# Substitutions in a minibinder against a Roadblock/LAMTOR2 domain

The target is a Roadblock/LAMTOR2 domain-containing protein from Opisthokonta.

Target sequence: MGARGIPVKSTLDNTTTVQYAGLMSQLADKARSVVRDLDPSNDLTFLRVRSKKHEIMVAPDRDFILIVIQNPTD

Starting binder: DSITIEISYDPNNPRALVIDVDRFSVREGKQRPPILLEDAEYIILAQEGVELTEEREEEAERAVERIIRRMEEEAEEAEEEEEQ

Co-folded model of the target and the binder:
Amino acid sequence: MGARGIPVKSTLDNTTTVQYAGLMSQLADKARSVVRDLDPSNDLTFLRVRSKKHEIMVAPDRDFILIVIQNPTD
Amino acid sequence: DSITIEISYDPNNPRALVIDVDRFSVREGKQRPPILLEDAEYIILAQEGVELTEEREEEAERAVERIIRRMEEEAEEAEEEEEQ
Repeated sequence: MGARGIPVKSTLDNTTTVQYAGLMSQLADKARSVVRDLDPSNDLTFLRVRSKKHEIMVAPDRDFILIVIQNPTD
Repeated sequence: DSITIEISYDPNNPRALVIDVDRFSVREGKQRPPILLEDAEYIILAQEGVELTEEREEEAERAVERIIRRMEEEAEEAEEEEEQ
């Protein structure tokens, strides 16, 4: 894993936190690459992964990334 | 039981790339409102390796507050558009 995605705070247990942090950081990095390849003037602003049981929202802000895990809203 | 991925990329335009993983399809769609539930779980990540200092923790809290406020504003704007 690159030098990104160090958990600072979490409401989840440590094992789950590390798993989500690693996976979502990698997914966000790839999504940012896709967006920039399609148009270099764009950057990732928000990412949502939705399944039947979970909705995961990933929101970057400067040096931090907030990952929210909740039940799907729709 | 589909899995979808939405990728938003323009802060001035609520557009998103929507990937339907089960159908292997990609389309352009409208970003759905980022509704934050009260029972949500959170993880705050720093992009650099950090010592866990009180100053770094305070910076993380401020970032969380900024992001949550932004999500709430976007959700309110989306509701207003639906009423029109």

All structures and binding outcomes described here are computed predictions, and none has been measured.

1. Once Leu37Pro and Glu61Pro are introduced, the predicted interaction with the target weakens. The binder's loop loses the backbone hydrogen bond from position 37 to target Gln70, and its helix loses the salt bridge from Glu61 to target Lys9. Proline has no amide hydrogen and fits poorly within a helix, so either substitution could be costly. The starting design remains the current lead.

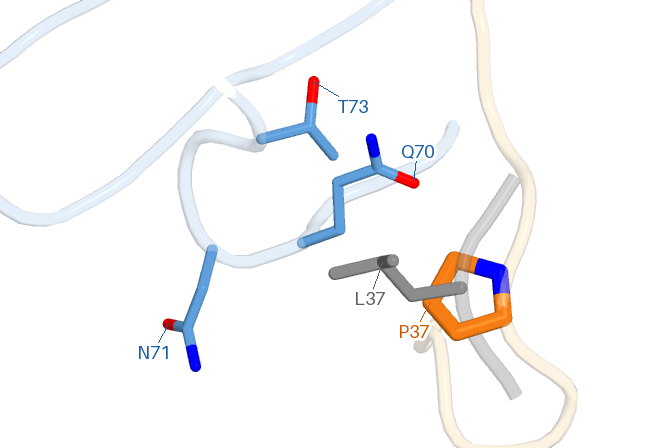
Leu37Pro beside target Gln70, Asn71 and Thr73, with the old side chain in gray, the new one in orange and target residues in blue. Throughout, dashed lines are the polar contacts of just the one model drawn; only those that persist from model to model count as bonds in the text.

2. The model suggests that Ser2Gly with Ala63Ser leaves affinity about where it was. Binder position 2 only grazes the target in either form. Ser63 keeps alanine's contact with target Phe64 and adds a hydrogen bond to target Asp61, but binder Ile3 and Arg70 lose contacts, which may offset the gain. Neither substitution is kept.

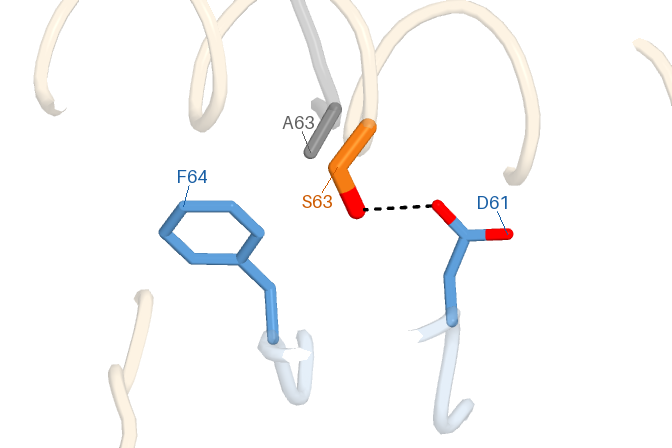
Ala63Ser with target Asp61 and Phe64.

3. If Tyr42Trp and Arg56Lys are engineered into the binder, the target is expected to find it a tighter partner. Trp42, in the binder's fourth strand, preserves tyrosine's contacts with target Thr11, Leu66 and Val68, and its larger ring also reaches target Lys9. In the helix, Lys56 still lies against target Phe64 and adds a salt bridge to target Asp63. Either gain could be responsible, and this candidate becomes the current lead.

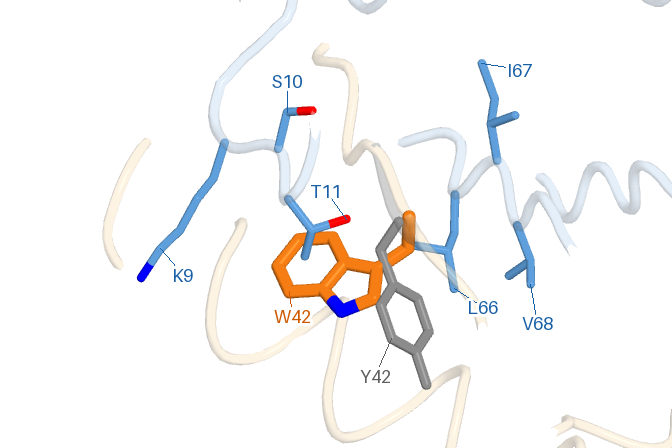
Tyr42Trp among target Lys9, Thr11, Leu66 and Val68.

4. Glu6Thr, Ala40Met and Ala46Tyr together strongly disfavor binding in the model. Glu6, in the binder's first strand, holds target Arg48 through backbone pairing and a salt bridge, whereas Thr6 makes no lasting contact, and the strand's pairing with target Arg50 and Thr45 goes too. Met40 trades target Gln70 for Val68, while Tyr46 adds a contact with target Asp63. The loosened strand is a plausible cause, and the candidate is dropped.

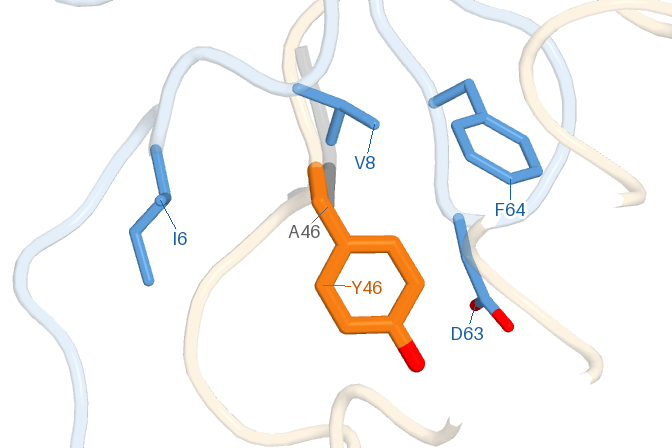
Ala46Tyr near target Ile6, Val8, Asp63 and Phe64.

5. For the candidate carrying Pro34Gln and Ala63Tyr, the computed verdict is a severely impaired binder. Loop position 34 stays against target Phe46. Tyr63 reaches beyond target Phe64 to Asp61, Leu66 and the Ala59 backbone, but binder Arg66 loses its salt bridge to target Asp61, and binder Ala46 leaves target Phe64. Since serine is tolerated at position 63, the ring may be crowding its neighbors. The current lead stands.

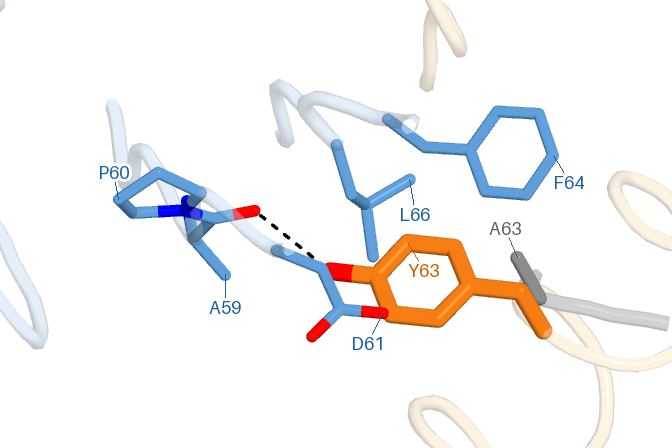
Ala63Tyr with target Ala59, Asp61, Phe64 and Leu66.

6. Once Leu52His and Arg66Pro are introduced, the modelled interaction weakens sharply. His52, in a loop, rests against target Ile6, which leucine only brushes. Pro66, however, gives up arginine's salt bridge to target Asp61 and its contact with target Arg62, and it may also distort the binder's helix. Both are discarded.

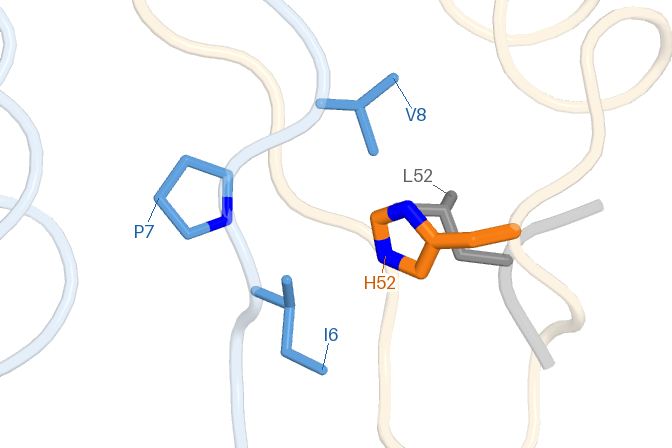
Leu52His beside target Ile6, Pro7 and Val8.

7. The model suggests that Trp42Leu with Leu45Asn, both in the fourth strand, leaves affinity far lower than before. Leu42 keeps the backbone hydrogen bonds, but of the target side chains that tryptophan covers, it reaches only Val68. Asn45 hydrogen-bonds to target Ser25 and the Arg4 backbone while abandoning target Gly5, Ile6, Pro7 and Ile67. The new polar contacts apparently cannot repay the lost nonpolar burial, and the current lead is unchanged.

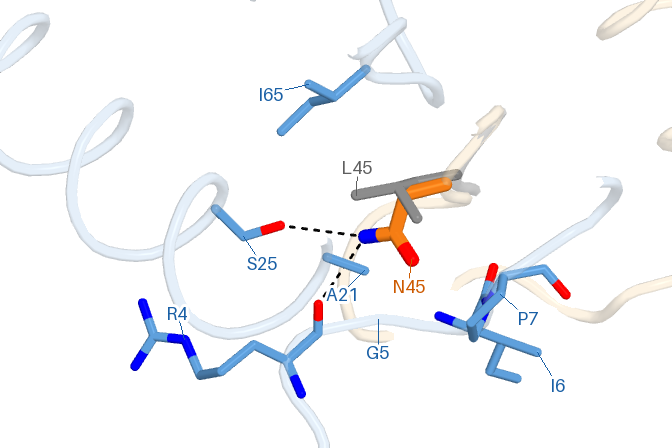
Leu45Asn among target Arg4, Ile6, Pro7, Ala21, Ser25 and Ile65.

8. Leu37Val, Ile44Ala and Glu48Gln together are predicted to disfavor binding. Ala44 maintains the strand pairing but is too short to reach target Lys9, Phe64 and Leu66 as isoleucine's side chain does. In the flanking loops, Val37 loses the backbone hydrogen bond to target Gln70, and Gln48 loses both the salt bridge and the backbone pairing with target Arg4. With losses at every site, none can be singled out. The candidate is set aside.

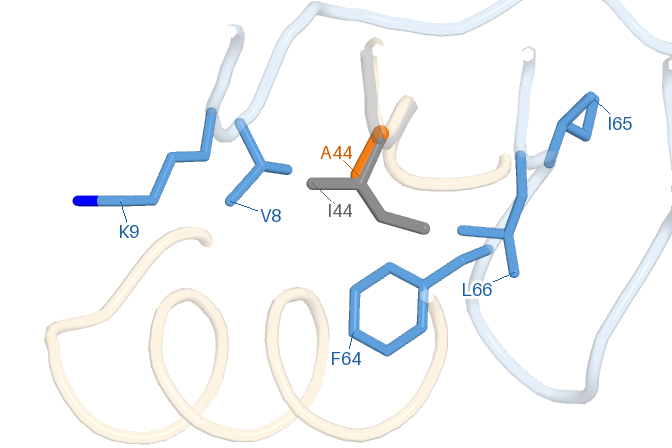
Ile44Ala with target Val8, Lys9, Phe64 and Leu66.

9. If Ile44Leu and Glu57Lys are built in, the target is expected to find the binder a looser partner. Leu44 still meets target Phe64 and Leu66, but its side chain leaves target Lys9, and helix position 57 loses its contact with target Val8. Side-chain shape may therefore matter at position 44, beyond hydrophobicity alone. Neither substitution is carried forward.

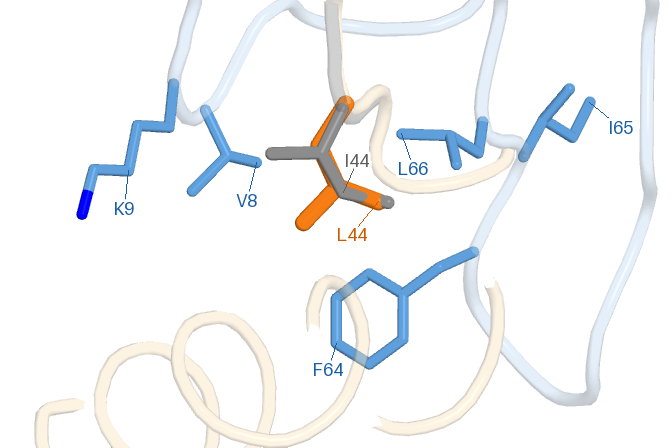
Ile44Leu beside target Val8, Lys9, Phe64 and Leu66.

10. For Leu17Met, Arg32Ile and Glu61Ala combined, the predicted verdict is a much poorer binder. Met17, in the second strand, gains a firmer contact with target Leu38. Ile32 removes a positive charge from beside target Arg48 and Arg50, yet loses the backbone hydrogen bond to Arg48, and binder residues 34 to 36 shed contacts too. Ala61 forfeits the salt bridge to target Lys9. These losses probably outweigh any relief of repulsion, and the current lead stays.

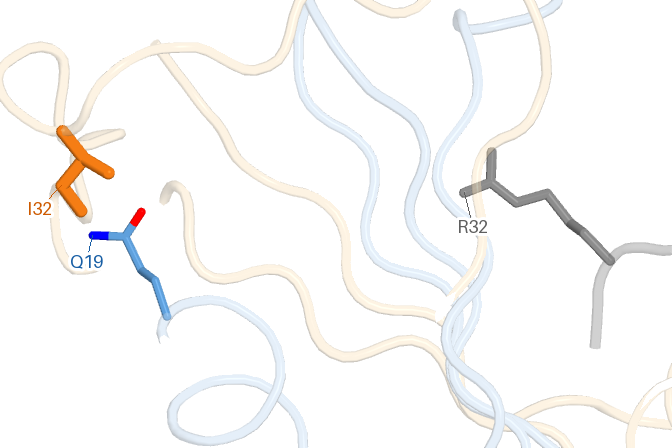
Arg32Ile with target Gln19, the old binder superimposed on the new pose.

11. Once Ile3Thr and Ile67Tyr are introduced, the computed interaction becomes far weaker. Binder position 3 is marginal to the interface either way. In the helix, Tyr67 keeps target Leu66 but exchanges target Asp61 for Val68, while binder Tyr9, Ala40 and Glu48 lose contacts. The larger ring may shift how the binder sits, though the contacts do not fully explain so large a drop. The pair is not kept.

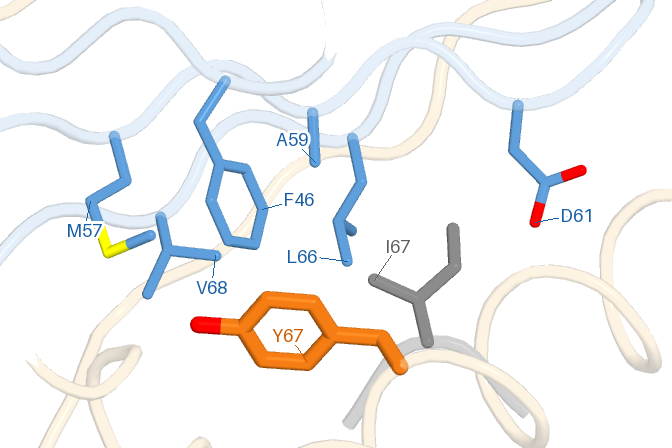
Ile67Tyr among target Phe46, Met57, Asp61, Leu66 and Val68.

12. The model suggests that Ile44Phe with the reversion Lys56Arg leaves affinity lower than before. Phe44 adds contacts with target Val8 and Ile65 but, like alanine and leucine here, no longer rests its side chain on target Lys9. Arg56 lacks lysine's salt bridge to target Asp63 and only skims target Phe64. Either change could account for the decline, so the current lead retains Ile44 and Lys56.

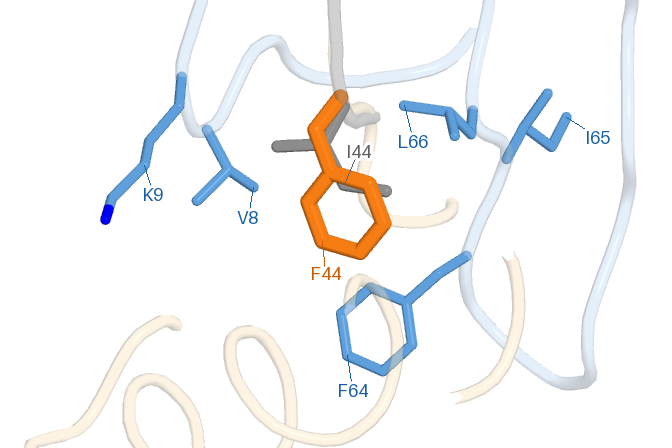
Ile44Phe with target Val8, Lys9, Phe64, Ile65 and Leu66.

13. If Leu37Phe, Trp42Gln and Glu57Val are engineered in, the binder becomes a looser partner in the model. Phe37 keeps the hydrogen bond to target Gln70 and spreads across target Asn71, Pro72 and Thr73, while Val57 still touches target Val8. Gln42 preserves the backbone bonds to target Thr11 but none of tryptophan's packing, which makes the missing ring the likeliest cause. The candidate is dropped.

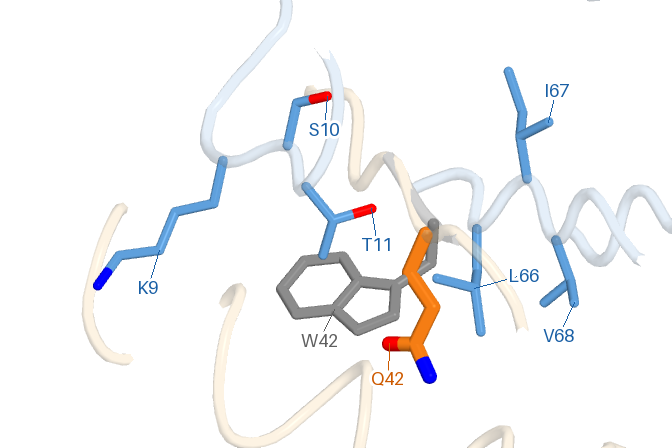
Trp42Gln near target Lys9, Thr11, Leu66 and Val68.

14. Glu6Asp and Ile7Val, within the binder's first strand, disfavor binding in the prediction. Each removes a single carbon. Asp6 keeps the salt bridge and backbone pairing with target Arg48 but no longer lies along its side chain, and Val7 loses isoleucine's contact with target Ala31. This strand seems to need reach as well as charge. The current lead is unchanged.

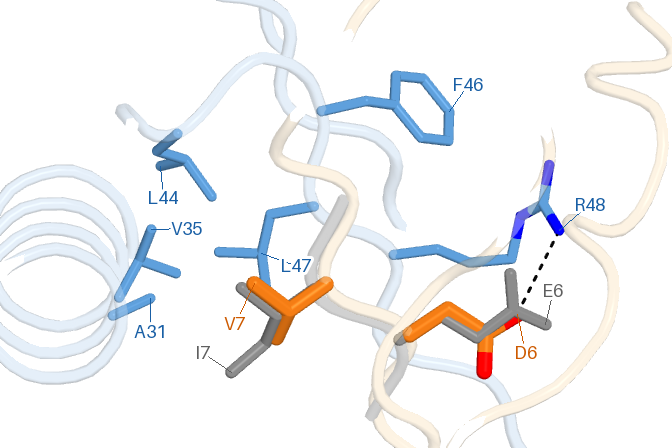
Glu6Asp and Ile7Val with target Ala31, Val35, Phe46, Leu47 and Arg48.

15. For the candidate with Ser8Ala and Gln47Arg, the computed verdict is an improved binder. Ala8 preserves serine's contacts with target Thr45 and Phe46, so the hydroxyl appears dispensable. Arg47, in the fourth strand, keeps glutamine's hydrogen bonds to the backbone of target Arg62 and Asp63 and extends to target Ile65. That extra reach, or a positive charge near target Asp63, may help, though the two substitutions are not tested apart. This becomes the current lead.

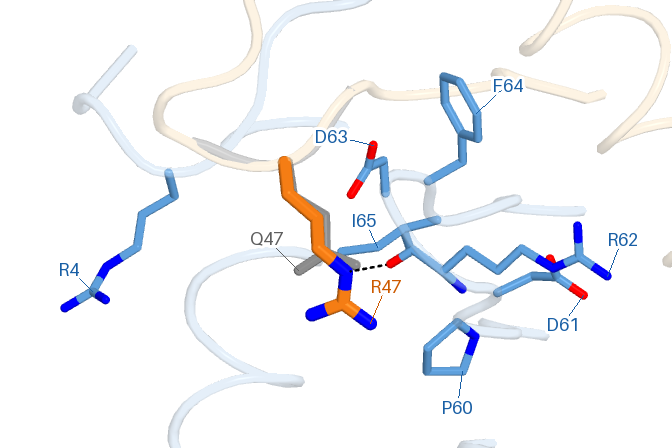
Gln47Arg beside target Arg62, Asp63 and Ile65.

16. Once Leu36Ile, Leu37Gln and Glu57Arg are introduced, the predicted interaction strengthens. In the loop, Ile36 has less contact with target Val68 than leucine does, while Gln37 keeps the backbone hydrogen bond to target Gln70 and trades target Pro72 for Thr73. Arg57 lies against target Val8, as glutamate does, and binder Arg32 gains a contact with target Arg50. These modest shifts do not clearly explain the gain. All three substitutions pass into the current lead.

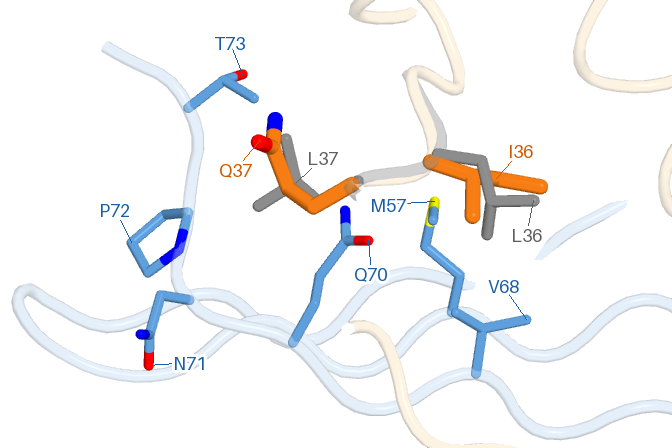
Leu37Gln and Leu36Ile with target Met57, Val68, Gln70, Pro72 and Thr73.

17. The model suggests that Tyr9Ser with Glu38Pro, both in loops, leaves affinity lower than before. Ser9 still touches target Val35 and Asn42 but loses the backbone hydrogen bond to target Thr45. Position 38 makes no persistent contact in either form, so any effect of proline is probably on loop shape. Neither is kept.

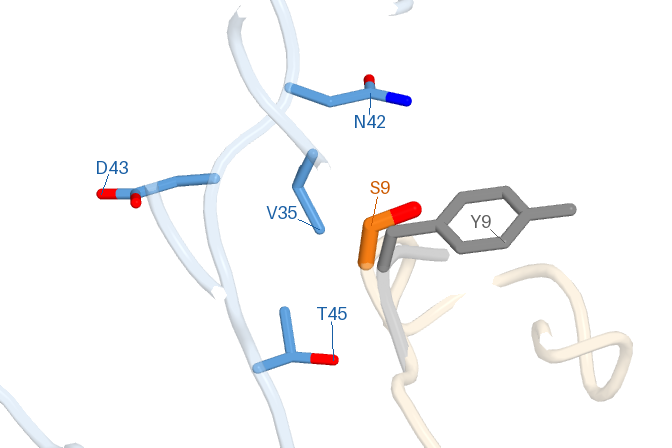
Tyr9Ser near target Val35, Asn42, Asp43 and Thr45.

The best design overall is candidate 16, which carries Ser8Ala, Leu36Ile, Leu37Gln, Tyr42Trp, Gln47Arg, Arg56Lys and Glu57Arg. It is predicted to be a far better binder than the starting design, and its interface is modelled with confidence.

Final binder: DSITIEIAYDPNNPRALVIDVDRFSVREGKQRPPIIQEDAEWIILAREGVELTEEKREEAERAVERIIRRMEEEAEEAEEEEEQ

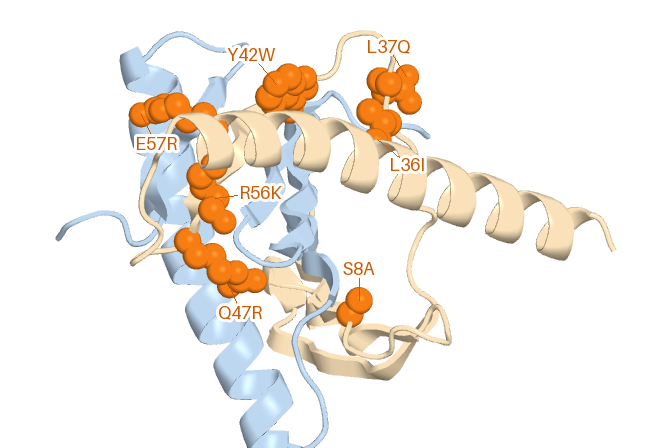
The whole final complex, with the target in pale blue, the binder in pale orange and the side chains that differ from the start as orange spheres.

The predictions favor a binder that pairs its backbone with the target's strands in two places. Because every candidate combines substitutions, the preferences at single positions are inferences. The binder's fourth strand runs between target residues 6 to 11 and 63 to 69, and does best with a large aromatic at 42, isoleucine at 44 and nonpolar leucine at 45. Binder Ile43, never varied, adds broad packing, and the best design has a small Ala46 and a long Arg47. The first strand pairs with target residues 45 to 50 and favors full-length Glu6 against target Arg48 and Ile7 against target Ala31, with alanine sufficient at 8.

In the binder's helix, the predictions favor a small residue at 63 against target Phe64, isoleucine at 67, and complementary charges: Lys56 for target Asp63, Glu61 for target Lys9 and Arg66 for target Asp61. In the loops, they favor keeping the backbone hydrogen bonds from positions 9, 32 and 37 to target Thr45, Arg48 and Gln70. They argue against proline in the helix, tyrosine at 46, 63 or 67, and shorter or more polar replacements for the hydrophobic side chains on the strands. New contacts alone are a poor guide, since several candidates gain them while losing established ones and are predicted to bind less well.